Mutations at the interface between a nanobody and an Aeromonas DUF2787 protein

The surface covered by the nanobody comprised a largely hydrophobic helical face, neighbouring strands bearing acidic and nonpolar side chains, and several loops. It belonged to a DUF2787 domain-containing protein from Aeromonas, and the sequence used may represent one domain of that protein. All structures and effects described here were predicted by a structural model and, although plausible, were not verified by experiment.

Target sequence: MNAYTQLTFNFRNPGYSAEQGGVHPVEIRLIRGLDGWLFDYVTDFSYQGQGQDAELCKELDFNFLDGEHIMLGWGPLRLAEARELFDIWQSNFIAYCRLECFSITVAGD

Starting nanobody (VHH) sequence: DVQLQESGGGLVQAGGSLRLSCAASGSTFTILSIGWWRQAPGKEREFVARILSTGSTRLADSVKGRFTISIDSAENTLALQMNRLKPEDTAVYYCFAFAQPDYWGQGTQVTVSS

Folding the sequences together gives this model.
């Protein structure tokens, strides 16, 4: 075990693009707590715009430490709504992980 | 895998109404949100309306008060009711769904004559 206090996981599918769509990139950050690792955030990204103006933006941003959960176009979500959306998102994400759809990189601090 | 089929497009006079429908099918993933984007000739695709699995809706400012998005639970279809149509609403309208991957329909043409 390392002395890391934060871990950042980046999930990418090489086939994802603004033109073709596909499986969204995901970033997950963990923070070292007293009794193990805690979730800091889980962020799902999507391209916005078209062609060479397309930009990768946060689609869903779940912030577990401060409780502010944000969806593109909605801004901050009510807790009950965020909880419902996260449950669906997590189930889909786990299914894609099991299909081995992601290349994963990890960075520590 | 999710598949989207749009219907209801056509030619209508300014001031008129049109109702678009989108049928979603597939068994792999639960849809988080579904909605409509449009693209006019020579322009970038623009957001029109979106509904979340929770029932919460958003409409673009350009269509607020004129368009309504809803889900017909009996038919399991997405609908876009478009009222007081203007020539600038002329576009190809695309259904899209987010379940983590994006899914897009083929588009349906809406033409509003002046």

Residues were numbered sequentially along each chain, without an antibody numbering scheme, and all mutations were in the nanobody. Each step was made on, and compared with, the baseline, meaning the best design up to that point.

Step 1. The R50M/F98I variant was predicted to bind the target less tightly than the baseline. In CDR2, R50 had formed a salt bridge with target E59 and lain against W74, and methionine kept only the W74 contact. In CDR3, F98 had filled a site lined by target H24, D44, E59 and L60, whereas the smaller isoleucine touched E59 and M71. Nanobody T54 and S56 also lost their hydrogen bonds to the target, though some new packing appeared elsewhere. Both the missing charge pair and the missing ring could have contributed, and neither mutation was kept.

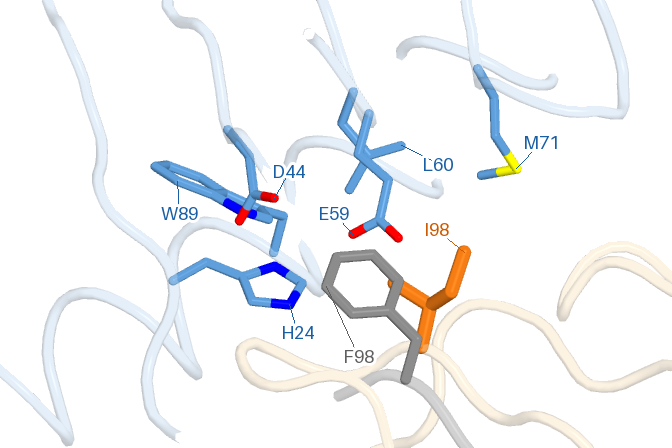
F98I is shown with target H24, D44, E59, L60, M71 and W89, with the old side chain in gray, the new one in orange and target residues in blue. Dashes in these pictures mark polar contacts in a single prediction; some don't hold up in repeat predictions, and the text doesn't count them.

Step 2. The model suggested that F98Y enhanced recognition of the target. Tyrosine preserved the ring's packing against target H24, D44, E59 and L60, added a contact with M71 and formed a hydrogen bond to D44. A ring tipped with a hydroxyl plausibly suited a site that mixed nonpolar surface with carboxylates. F98Y entered the baseline.

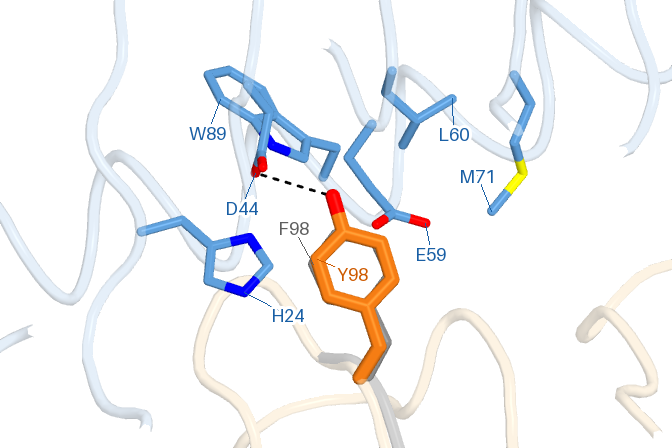
F98Y is shown among target H24, D44, E59, L60, M71 and W89.

Step 3. R58L/Q100N was assessed as a probable improvement in predicted binding. In CDR2, R58 had hydrogen-bonded to the backbone of target G73 and rested on W74; leucine gave up the bond and packed against both residues. In CDR3, the shorter asparagine lost the glutamine's contact with target W89, but kept a bond to the H24 backbone, packed against H24 and gained a bond to D44. Nanobody S56 also switched its hydrogen bond from target W74 to E81. The gain could not be assigned to either mutation, and both were carried forward.

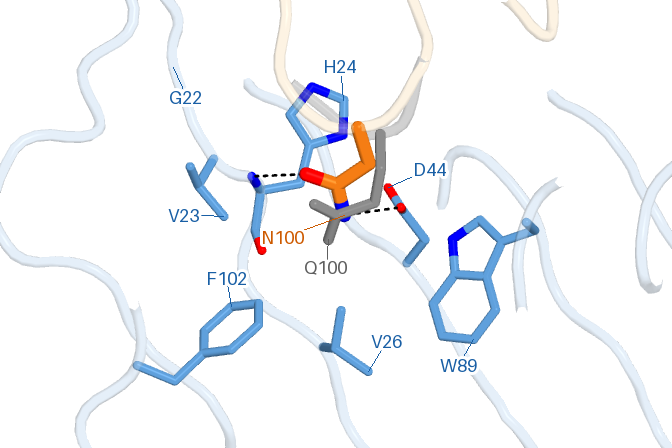
Q100N is shown with target G22, V23, H24, V26, D44, W89 and F102.

Step 4. According to the prediction, the D102L variant bound far worse than the baseline. D102, in CDR3, had lain against target H24 and hydrogen-bonded to it, while its main chain paired with that of G22. Leucine has a similar shape but no side-chain group able to accept a hydrogen bond. The model could not place the variant on the target with confidence, so its contacts were unknown, but the result suggested that the aspartate helped anchor CDR3 to this target loop. D102 was retained.

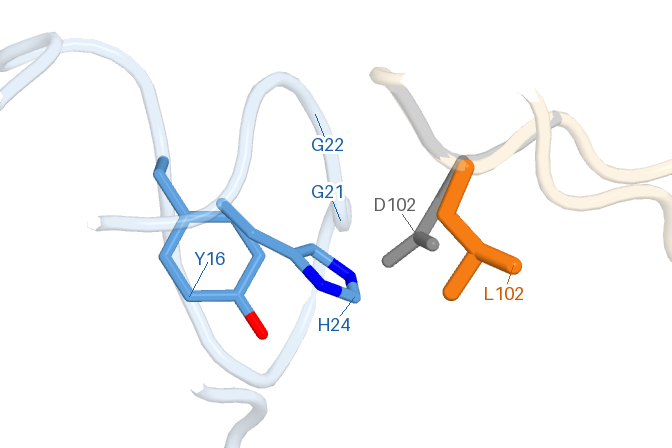
D102L is shown near target Y16, G21, G22 and H24, with the variant superimposed on the pose of the earlier design.

Step 5. The P101A mutation boosted predicted affinity. Alanine kept the proline's contacts with target V23 and Y96 and lost the one with G22, but the more telling changes were in its CDR3 neighbours. Nanobody N100 traded its earlier contacts with target H24 for a bond between the two main chains and gained a bond to the W89 backbone. The main-chain bond of nanobody A99 moved from target N92 to Y96. Removing the rigid proline ring may have let the loop settle into a better fit. P101A joined the baseline.

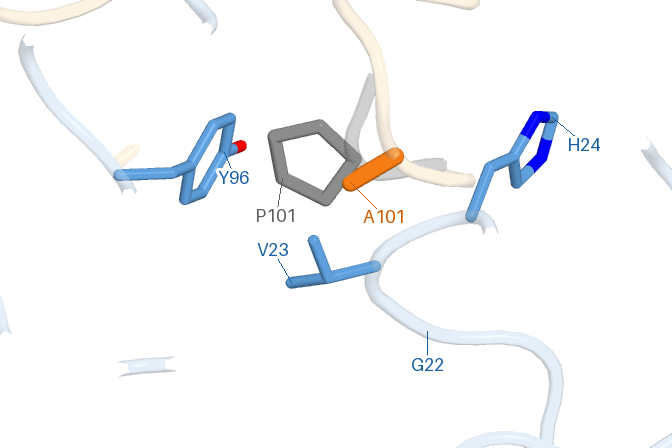
P101A is shown beside target G22, V23, H24 and Y96.

Step 6. The S56W/A99W variant was expected to bind far less tightly than the baseline. In CDR2, tryptophan at 56 lay against target W74, L77 and E81, but lost the serine's hydrogen bond to E81, and nanobody T54 lost its bond to E81 as well. In CDR3, tryptophan at 99 only grazed target N92 and Y96, without the alanine's main-chain bond to Y96. Nanobody A101 and D102 also lost packing. The bulky rings probably disturbed both loops, although their separate effects were not resolved, and the variant was discarded.

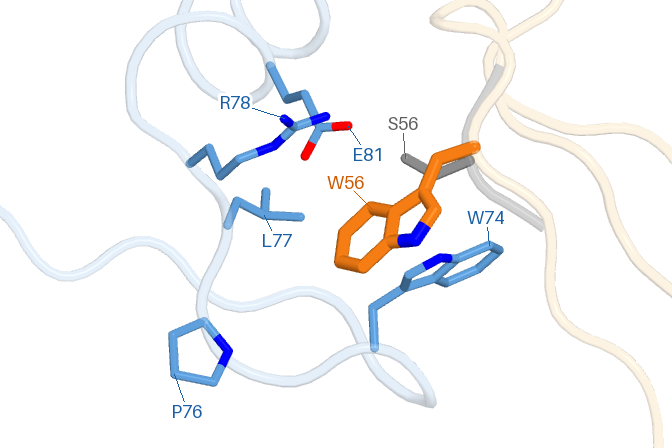
S56W is shown with target W74, P76, L77, R78 and E81.

Step 7. The model suggested that A99S had little effect on recognition. Serine made only glancing contact with target N92 and Y96 on the helical face, and the main-chain bond from position 99 to Y96 disappeared. That bond therefore seemed dispensable, at least when the side chain stayed small. A99 remained in the baseline.

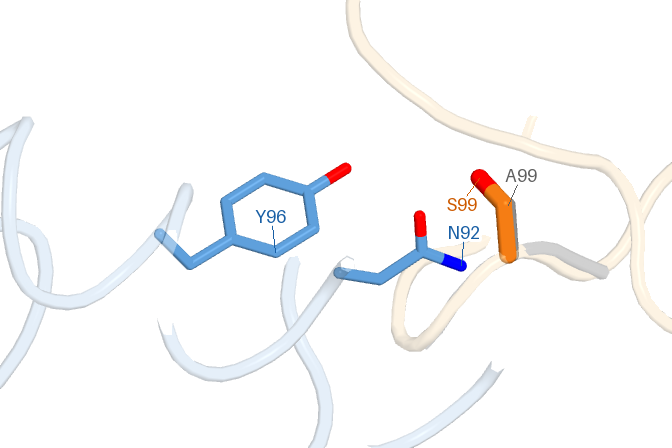
A99S is shown next to target N92 and Y96.

Step 8. T30Y was, by the prediction, probably a neutral change. This CDR1 residue lost its packing against target I88 but kept its hydrogen bond to N92, which used the nanobody main chain and so needed no particular side chain. The ring found no new partner, and the I88 contact apparently counted for little. The mutation was not adopted.

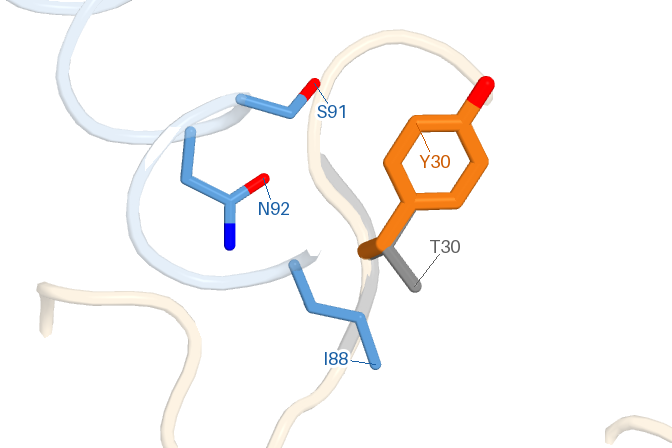
T30Y is shown with target I88, S91 and N92.

Step 9. According to the prediction, the F29Y/L52F variant bound worse than the baseline. In CDR1, tyrosine at 29 covered target N92, A95 and Y96 just as phenylalanine had. In CDR2, L52 had sat against target M71 and W74, but phenylalanine touched only M71. Nearby, nanobody R50 lost contact with target W74, T54 lost its bond to E81, and Y98 came away from M71. The pattern pointed towards position 52, although this pair alone could not establish that. Neither mutation was kept.

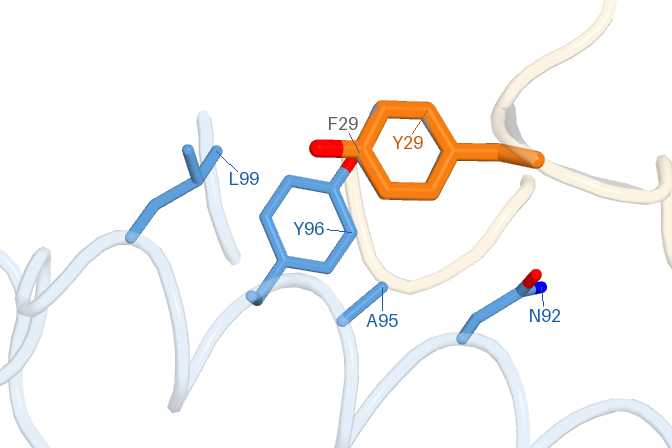
F29Y is shown against target N92, A95, Y96 and L99.

Step 10. The F29L mutation left predicted affinity about the same. Leucine still lay on target N92 and Y96, although it no longer reached A95. A medium-sized hydrophobic side chain thus appeared sufficient for this part of the helical face. With no gain, F29 was retained.

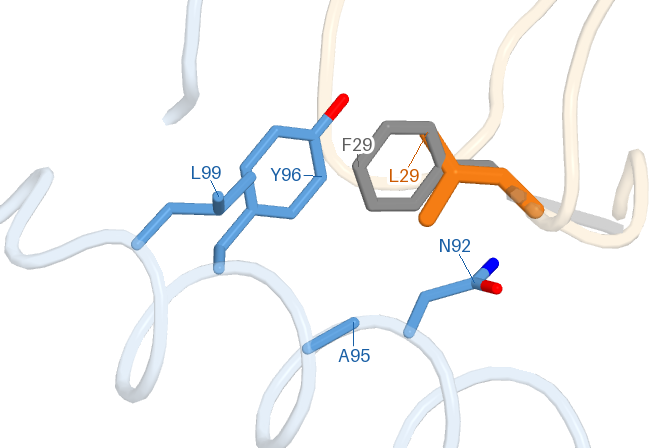
F29L is shown with target N92, A95, Y96 and L99.

Step 11. The T54V/Y98F variant was predicted to bind about as tightly as the baseline. Each mutation removed a hydroxyl and its hydrogen bond, to target E81 from position 54 and to D44 from position 98. Valine still packed against target E81, E84 and L85, and phenylalanine kept all the tyrosine's packing, including M71. Shape therefore seemed to matter more than these bonds in this background. The result also qualified step 2, whose gain may have owed something to the M71 contact or depended on the earlier CDR3 sequence. The baseline was unchanged.

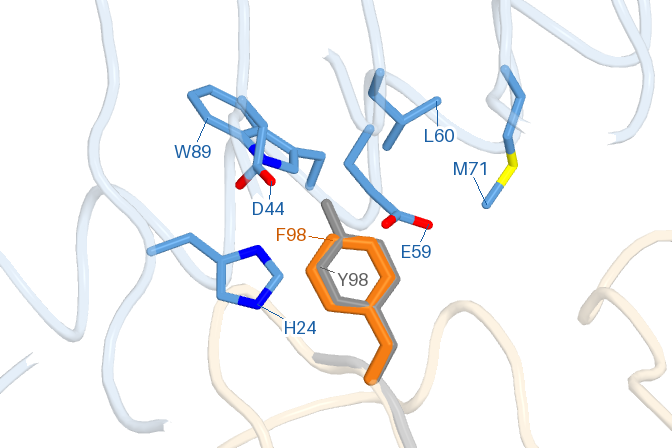
Y98F is shown among target H24, D44, E59, L60, M71 and W89.

Step 12. The model suggested that A99R/A101R hindered recognition. Both arginines gained contacts: R99 packed against target N92 and made a further hydrogen bond to Y96, while R101 added G22 to the existing V23 and Y96 contacts. However, nanobody F29 lost its whole footprint on target N92, A95 and Y96. Long, charged side chains in CDR3 may have displaced CDR1 from the helix, at a cost the new contacts did not repay. Both alanines were retained.

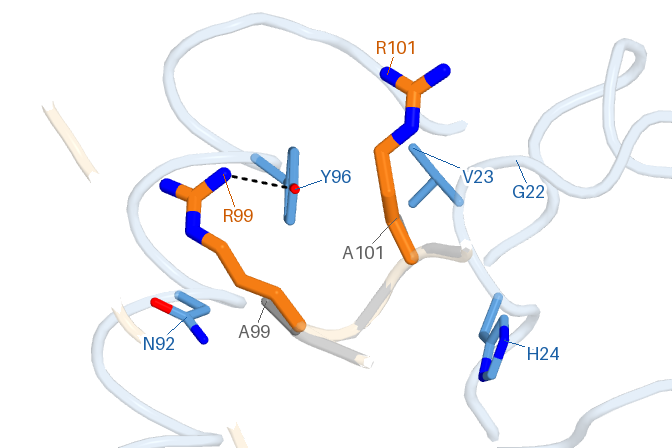
A101R and A99R are shown with target G22, V23, H24, N92 and Y96.

Step 13. S56Y was assessed as probably weakening predicted binding. Serine had touched target W74 and hydrogen-bonded to E81, whereas tyrosine merely rested against E81. Its hydroxyl, carried much farther from the main chain, did not replace that of serine. Together with step 6, this suggested that the space between target W74 and E81 suited a small polar residue better than an aromatic one. S56 was kept.

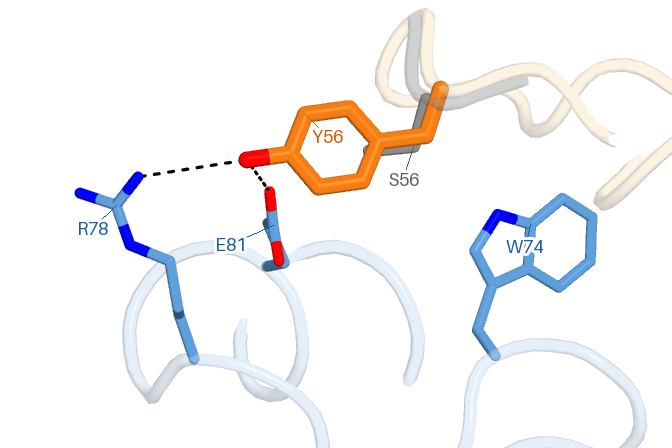
S56Y is shown near target W74, R78 and E81.

Step 14. According to the prediction, the T30G/Y98R variant bound worse than the baseline. Glycine kept the main-chain bond to target N92 and lost the I88 contact, as tyrosine had without penalty in step 8. Arginine at 98 formed salt bridges with target D44 and E59 and a hydrogen bond to H24, but abandoned L60 and M71. Nanobody A99 and A101 also lost their contacts with target Y96. Charge pairing apparently could not substitute for the ring, although added flexibility from the glycine could also have contributed. The pair was discarded.

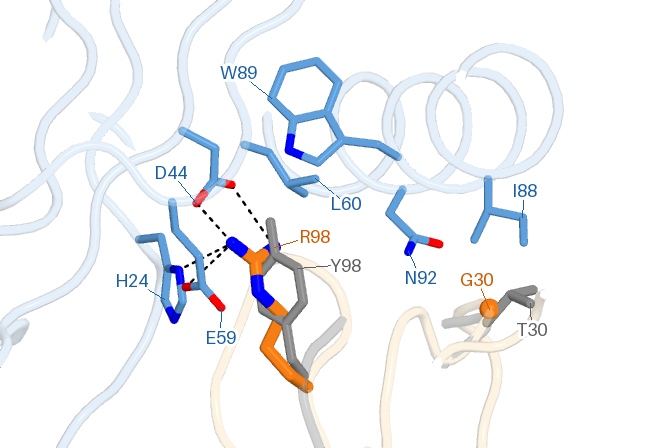
Y98R and T30G are shown with target H24, D44, E59, L60, I88, W89 and N92.

Step 15. The L52F mutation, by itself, compromised predicted affinity. As in step 9, position 52 kept target M71 but lost W74, and nanobody R50, T54 and Y98 lost their respective contacts with target W74, E81 and M71. L52F was therefore sufficient to produce those changes without F29Y. The rigid ring probably fitted poorly where leucine had nestled between the methionine and tryptophan, and L52 was retained.

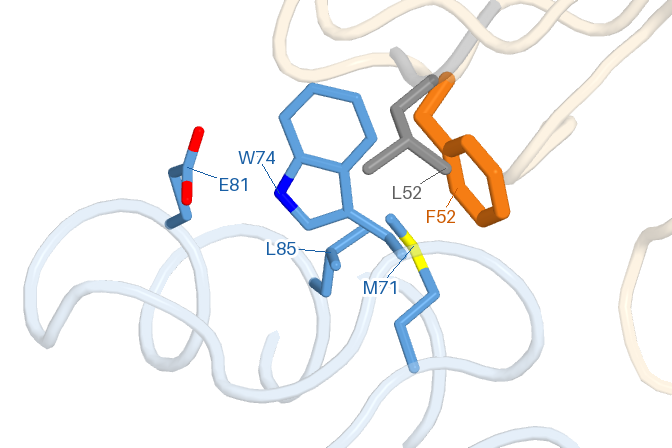
L52F is shown with target M71, W74, E81 and L85.

Step 16. The L58I/A101P variant was expected to bind far less tightly than the baseline. Isoleucine preserved the contacts with target G73 and W74, but proline at 101 touched Y96 without V23. Nanobody N100 lost its hydrogen bonds to target H24, W89 and N92, and the main-chain bond of A99 to target N92 returned. This largely reversed the rearrangement of step 5 and implicated the proline, though a cost from L58I could not be excluded. Neither mutation was adopted.

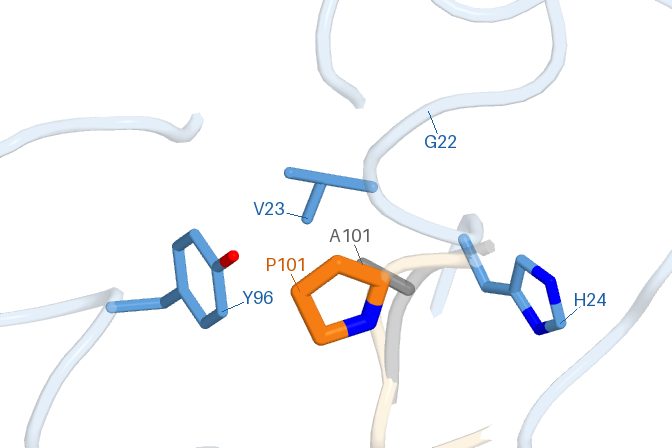
A101P is shown beside target G22, V23, H24 and Y96.

Step 17. The model suggested that T57D hindered recognition. T57, in CDR2, had only brushed target W74, and aspartate made no lasting contact with the target. The changes lay elsewhere: nanobody R50 lost its salt bridge with target E59, L52 left M71 and S56 left W74, while nanobody L32, R50 and Y98 made new contacts with W74. The added negative charge may have perturbed CDR2, but the residue's own contacts did not explain the result. T57 was retained.

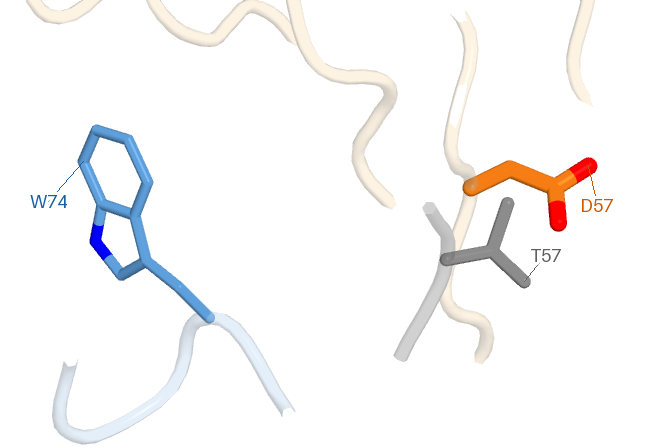
T57D is shown with target W74.

The best design overall was the baseline reached at step 5, which carried R58L/F98Y/Q100N/P101A. It was predicted to bind far better than the starting nanobody, and its interface was modelled with confidence.

Final nanobody sequence: DVQLQESGGGLVQAGGSLRLSCAASGSTFTILSIGWWRQAPGKEREFVARILSTGSTLLADSVKGRFTISIDSAENTLALQMNRLKPEDTAVYYCFAYANADYWGQGTQVTVSS

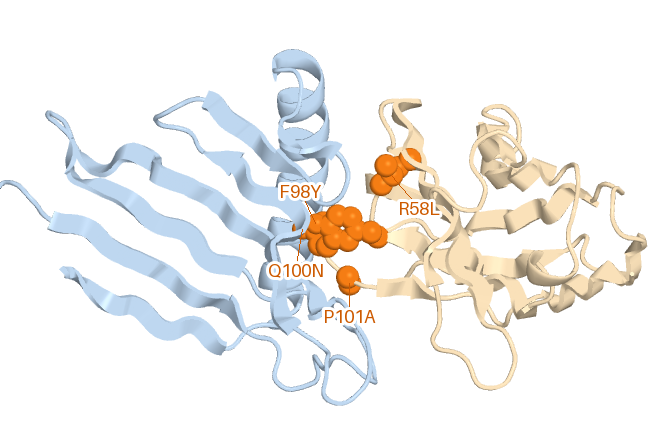
The whole final complex is shown with the target in pale blue, the nanobody in pale orange and the side chains that differ from the start as orange spheres.

For this target, the predictions favored a closely fitted CDR3. They favored an aromatic ring at nanobody position 98, against target H24, D44, E59, L60 and M71, with tyrosine preferred initially but its hydroxyl apparently dispensable later. Small residues at 99 and 101 flanked an asparagine at 100 that bonded to target H24, W89 and N92. Aspartate at 102, facing target G22 and H24, gave the largest predicted loss of any single mutation when replaced by leucine.

In CDR2, the predictions favored leucine at 52 against target M71 and W74, and a small polar residue at 56 beside target E81. The best design also paired R50 with target E59 and placed leucine at 58 on target G73 and W74, though neither position was tested alone. Position 54 accepted threonine or valine. CDR1 was more tolerant, accepting phenylalanine or leucine at 29 and threonine or tyrosine at 30, while L32, never varied, covered target L85, I88 and W89.

The predictions disfavored aromatic residues at 52 and 56, aspartate at 57, proline at 101 and leucine at 102. On the weaker evidence of paired mutations, they also disfavored bulky residues at 99 and 101 and removal of the ring at 98. New contacts made by a larger or charged side chain generally did not pay when neighbouring residues lost theirs.